# Reshaping a helical minibinder against tubulin-specific chaperone A

The binder covered a long helical face of tubulin-specific chaperone A from Percomorphaceae fish, modelled from a sequence that may be only one domain of the protein. One part of this face was rich in leucine, valine and isoleucine, while the rest was lined largely with charged and polar side chains. The 80-residue binder lay across both, mainly through the first of its two helices.

Target sequence: MREAVHSGLCLSLPLTTIRLLPVVERRLAKEESTYKTEAKEQEEKIERMKAEAGDEYVIKKQMEVLQESKMMIHDSHRRLVTAHSALVQILETEEDLNESEEYKEAKNILDSLKSVM

Starting binder: NEEEEDELTKPRRRVHKIQQKLDVFFIESLLRIVRRVKRAAGGSPEDRRILIILIIIAIILIIARRRADEIIREIRRLLQ

Every structure here was predicted, and every effect came from comparing modelled interfaces, with nothing measured. A script chose the mutations, all in the binder. Each mutant was built on and compared with the best design so far, called the reference.

## Along the binder's first helix

The first mutant combined E2D and D23E, and came out behind in the prediction. Binder Glu2 had only grazed target Val58 and Gln62, whereas Asp23 had rested against target Val24 and formed a salt bridge with Arg27. Both mutations kept the charge but altered its reach. The mutant could not be placed reliably, so neither could be singled out.

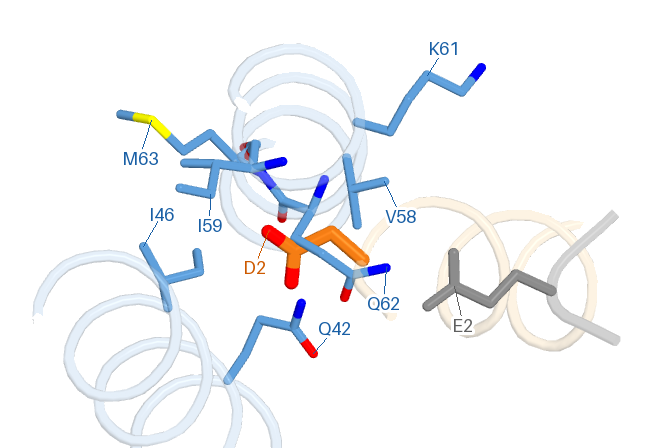
E2D overlaid on the earlier pose near target Val58 and Gln62, with the old side chain gray, the new one orange and target residues blue. The close-ups each come from a single predicted structure, whose polar contacts are dashed; the text counts only contacts that most of the models share.

L31Y, K38F and R65K together were disfavored by the calculation. Binder Leu31 had nestled against target Ala86 and Ile90, Lys38 had paired with target Glu94, and Arg65 had sat near the like charge of target Arg27. No dependable pose emerged. Tyrosine may have crowded a site suited to leucine, and phenylalanine could not supply the salt bridge.

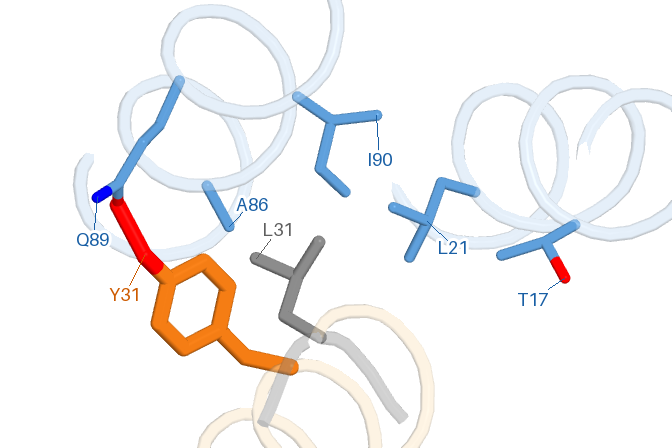
L31Y among target Thr17, Leu21, Ala86, Gln89 and Ile90.

With V24D and F26I, predicted binding was reduced and the docking became uncertain. Binder Val24 had leaned on target Arg79, and Phe26 had covered target Leu20. Aspartate beside arginine might look attractive, but partly burying a charge costs hydration, and isoleucine offers less surface than an aromatic ring. Either could have contributed.

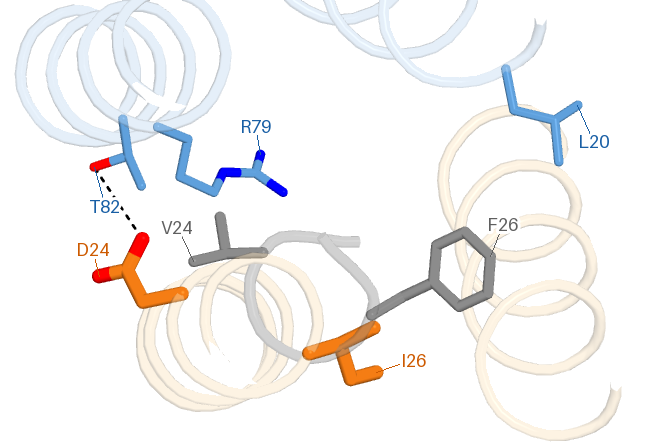
V24D and F26I beside target Leu20, Arg79 and Thr82.

The mutant carrying I33F, R35Q and R76H fell behind the reference, without a trustworthy pose. Binder Ile33 and Arg76 had merely brushed target Leu13 and Glu31, respectively. The clearest contact at stake was a hydrogen bond from binder Arg35 to target Gln89, which the shorter glutamine might not have reached.

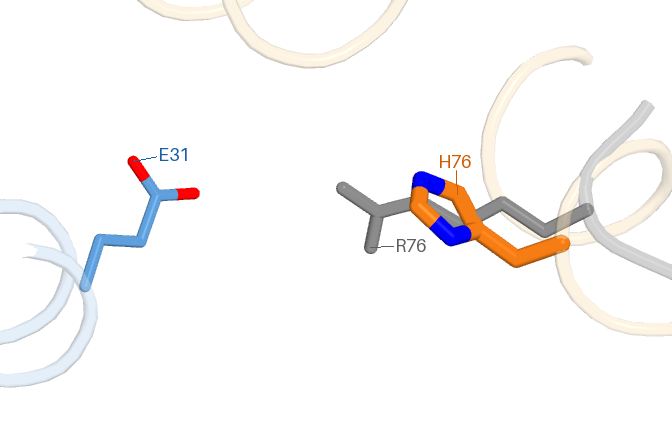
R76H overlaid on the earlier pose near target Glu31.

The calculation disfavored D6W, Q19D and D69Y, and left their complex poorly defined. Binder Asp6 had lacked a steady partner, Gln19 had lain against target Arg27, and Asp69 had just reached that same arginine. These modest contacts did not explain the result.

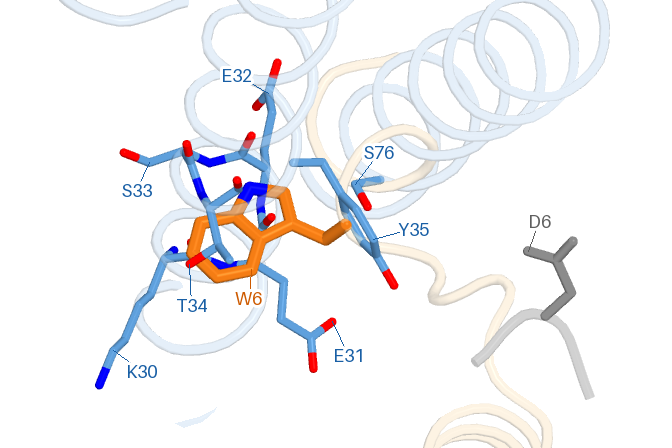
D6W overlaid on the earlier pose, with target Lys30 through Tyr35 and Ser76.

## The polar stretch and the patch around target Leu13

T9L alone improved predicted binding, and this mutant became the reference. Neither threonine nor leucine touched the target consistently, so direct contacts offered no explanation. Leucine suits a helix better than the beta-branched threonine does, and may have steadied this part of the binder.

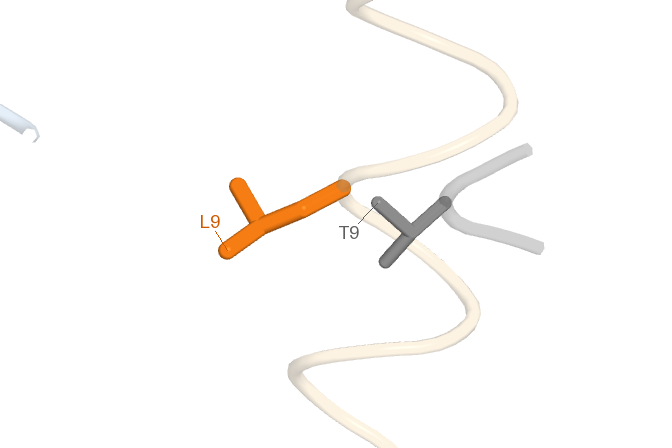
T9L, with no target residue close enough to be drawn.

R13N, H16Q and I33M came out far behind in the prediction. In the new reference, binder Arg13 had formed a salt bridge with target Glu38 and a hydrogen bond with Ser69. Binder His16 had hydrogen-bonded to target Glu31 and rested against Tyr35, while Ile33 had skimmed target Leu13. The mutant found no convincing placement, perhaps because the short asparagine could not span the gap that arginine had filled.

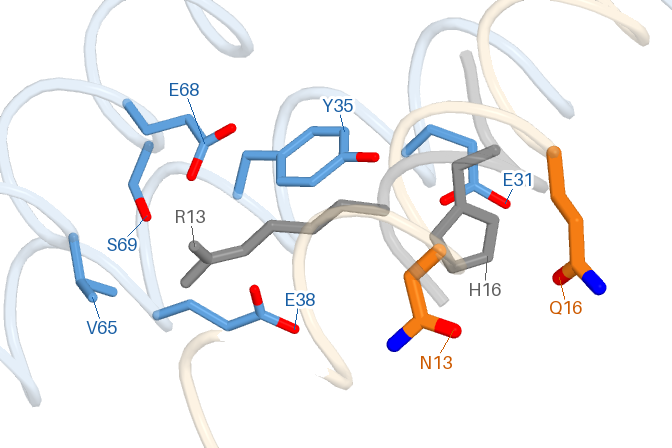
R13N and H16Q overlaid on the earlier pose near target Glu31, Tyr35, Glu38 and Ser69.

V34L by itself reduced predicted binding. Binder Val34 had sat against target Leu13, and with leucine the pose was no longer dependable. Since both side chains are hydrophobic, the result suggested that shape mattered here, although no specific clash could be identified.

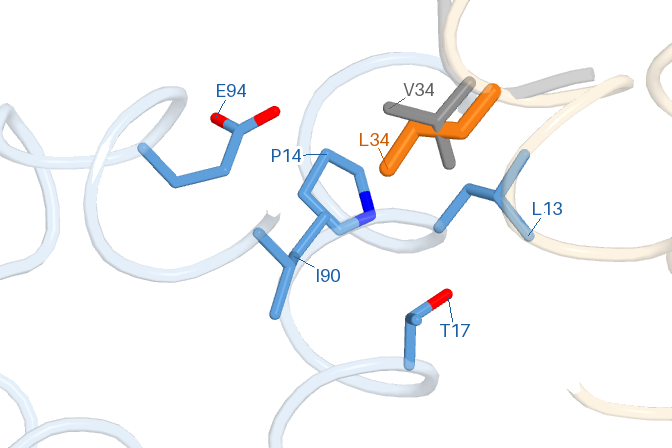
V34L near target Leu13, Pro14, Thr17, Ile90 and Glu94.

E2D paired with E28M was favored by the calculation, and both were carried forward. Binder Asp2 kept the salt bridge that Glu2 had by now formed with target Lys45. Binder Met28 settled against target Thr82, which glutamate had hardly reached, plausibly adding nonpolar contact. Binder Gln20 also gained a hydrogen bond to target Arg79, although His16 lost its bond to target Glu31. E2D had now appeared in both a favored and a disfavored mutant, so its partners or background evidently mattered.

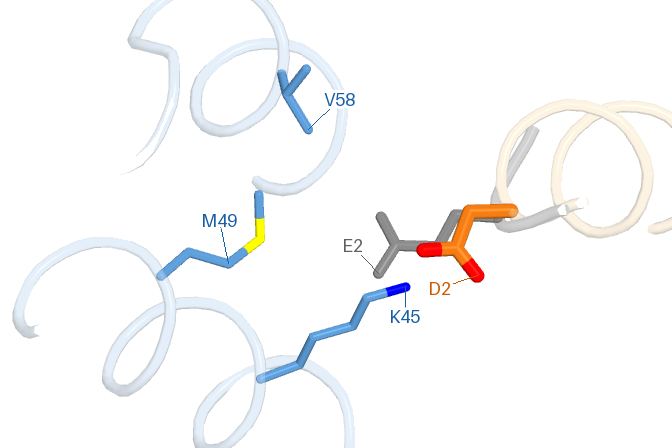
E2D beside target Lys45, Met49 and Val58.

Combining V34W with I52A sharply reduced predicted binding and left no reliable pose. Binder Val34 had touched target Leu13 and Thr17, while Ile52 on the second helix had only grazed target His6. One mutation added considerable bulk and the other removed some, but their effects could not be separated.

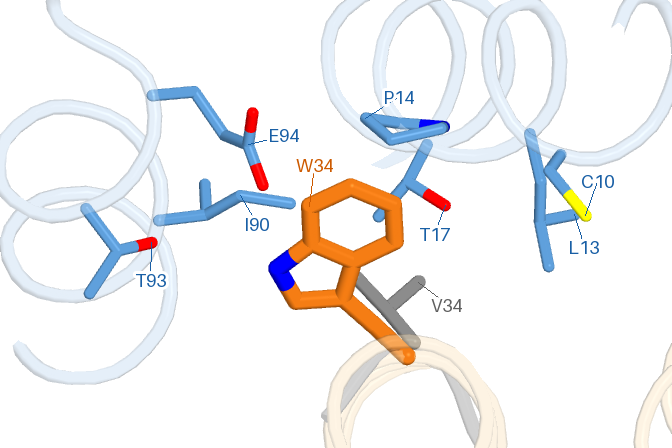
V34W overlaid on the earlier pose near target Cys10, Leu13, Pro14, Thr17 and Glu94.

## The ends and middle of the first helix

D2S, D6S and F26Y were strongly disfavored by the calculation. Binder Ser2 touched target Gln62 but gave up the salt bridge to Lys45, which binder Glu5 took over. Ser6 lost the aspartate's hydrogen bond to target Gln62 and most of its contact with Val65. Binder Tyr26 no longer held target Leu20, and Lys38 lost a hydrogen bond to the backbone of target Thr93. These scattered losses probably added up.

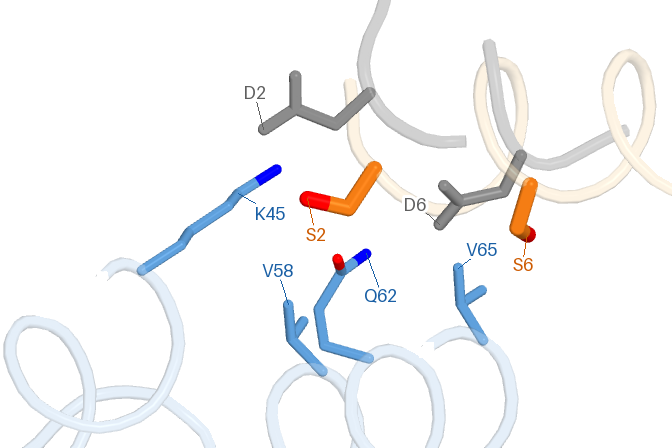
D2S and D6S near target Lys45, Val58, Gln62 and Val65.

The mutant with D6N, H16D and V34W came out ahead in the prediction and replaced the reference. Binder Trp34 spread over target Leu13, Pro14 and Glu94 and hydrogen-bonded to the glutamate, as an indole can do and valine cannot. Binder Asn6 stayed against target Val65 without the bond to Gln62. Asp16 preserved histidine's hydrogen bond to target Tyr35, despite sitting near the like charge of Glu31. Binder Arg12 took over the salt bridge to target Glu38 from Arg13.

Tryptophan at position 34 had fared very differently alongside I52A, so its value seemed to depend on the accompanying mutations.

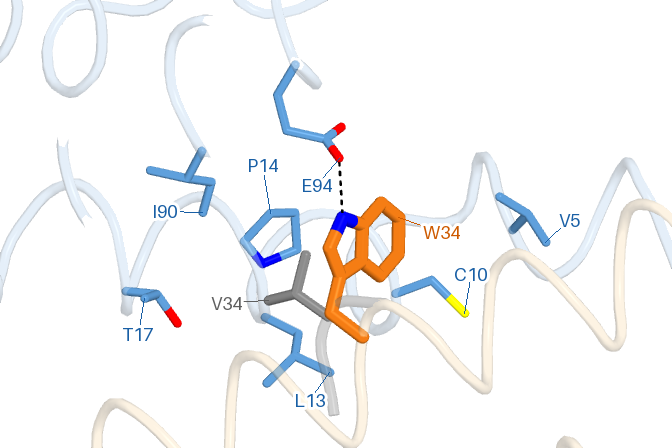
V34W among target Cys10, Leu13, Pro14, Ile90 and Glu94.

I27Q with D47I fell far behind in the prediction, and the binder could not be positioned with confidence. Binder Ile27 had fitted against target Leu21 and Val24, whereas Asp47 had no regular partner. Putting a polar amide into that hydrophobic contact was the likelier cause, though it was not tested alone.

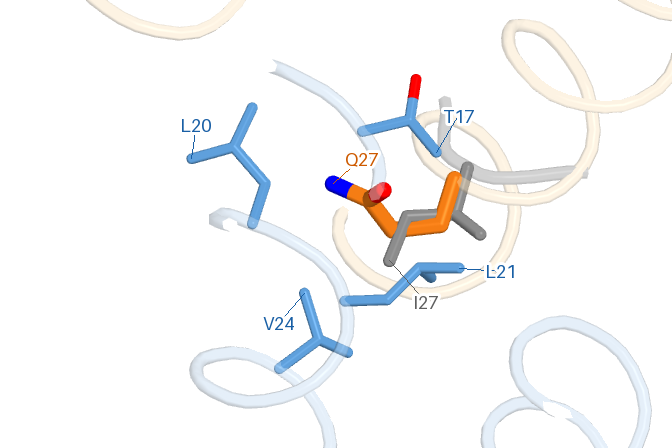
I27Q beside target Thr17, Leu20, Leu21 and Val24.

## Around target Val65, Glu68 and Arg79

Predicted binding improved with D2L, K10R and R13M, making this mutant the reference. Binder Leu2 traded the salt bridge with target Lys45 for contact with Met49 and Gln62. Where Lys10 had made no steady contact, binder Arg10 lay along target Val65 and paired with Glu68. Binder Met13 gave up arginine's salt bridge to that glutamate but kept its contacts with target Tyr35, Glu68 and Met72, and added Ser69. The charge pairing had moved one helical turn, apparently leaving position 13 free to fill its site with a long, uncharged chain.

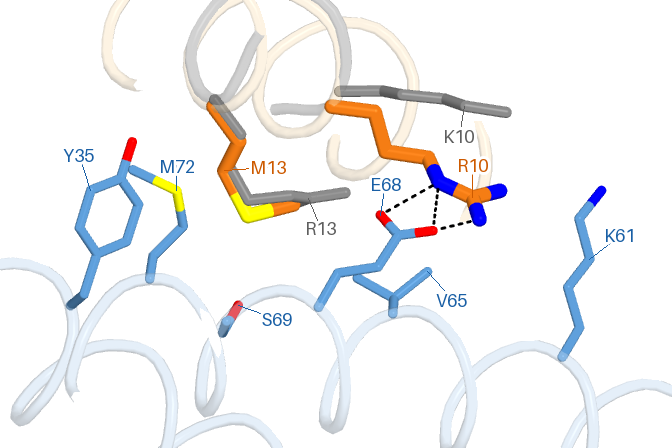
R13M and K10R among target Tyr35, Val65, Glu68, Ser69 and Met72.

V24L, R48Q and I52A left predicted binding essentially unchanged, and were not kept. Binder Leu24 leaned on target Arg79 as valine had. Gln48 lost only a faint touch of target Met1, and neither residue at position 52 had a steady partner, although binder Ile62 slipped off target Thr16. I52A was thus tolerated here, which argued against blaming it alone for the earlier drop.

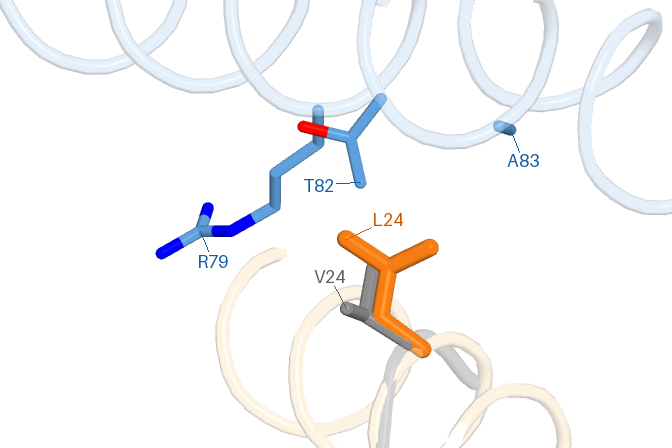
V24L near target Arg79, Thr82 and Ala83.

R10G and R65Q together came out behind in the prediction. Binder Gly10 lost both the contact with target Val65 and the salt bridge to Glu68, and glycine may also have loosened the helix. Binder Gln65 scarcely reached target Leu20, which arginine had covered. Small shifts elsewhere, including binder Ile55 meeting target Leu13, evidently did not compensate.

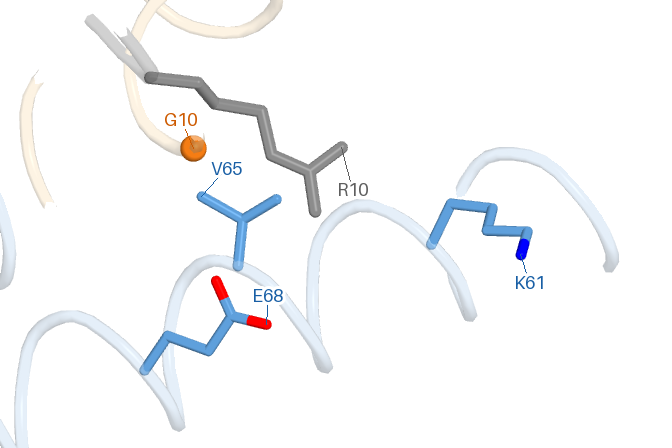
R10G beside target Lys61, Val65 and Glu68.

## The whole interface

The best design was the reference established by D2L, K10R and R13M. Relative to the start it carried E2L, D6N, T9L, K10R, R13M, H16D, E28M and V34W. It came out far ahead of the start in the prediction, with a confidently modelled interface.

Final binder: NLEEENELLRPRMRVDKIQQKLDVFFIMSLLRIWRRVKRAAGGSPEDRRILIILIIIAIILIIARRRADEIIREIRRLLQ

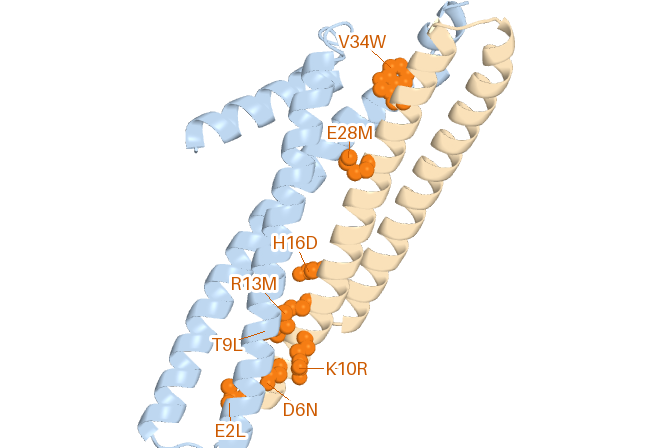
The final complex, with the target pale blue, the binder pale orange and side chains that differ from the start as orange spheres.

On the target's hydrophobic patch, the predictions favored aliphatic binder residues: Ile27 against target Leu21 and Val24, Leu31 against Thr17 and Ile90, and Leu30, Ile33 and Ala58 around Leu13. In the right background, binder Trp34 extended this cover to target Cys10 and Pro14 while bonding to Glu94.

On the polar stretch, they favored long side chains that also provided nonpolar surface: binder Arg10 for target Val65 and Glu68, Met13 between Tyr35 and Met72, and Leu2 by Met49. Binder Gln20 supplied hydrogen bonds to target Glu31, Ser76 and Arg79. Salt bridges joined binder Glu5, Arg12, Asp23 and Lys38 to target Lys45, Glu38, Arg27 and Glu94, respectively. Leucine was favored at position 9, away from the target.

The predictions argued against leucine at position 34, polar residues at 24 and 27, aromatics at 31 and 38, and short side chains at 10 and 13. Only T9L and V34L were tested alone, so the other preferences remained inferences from combined mutations and modelled contacts.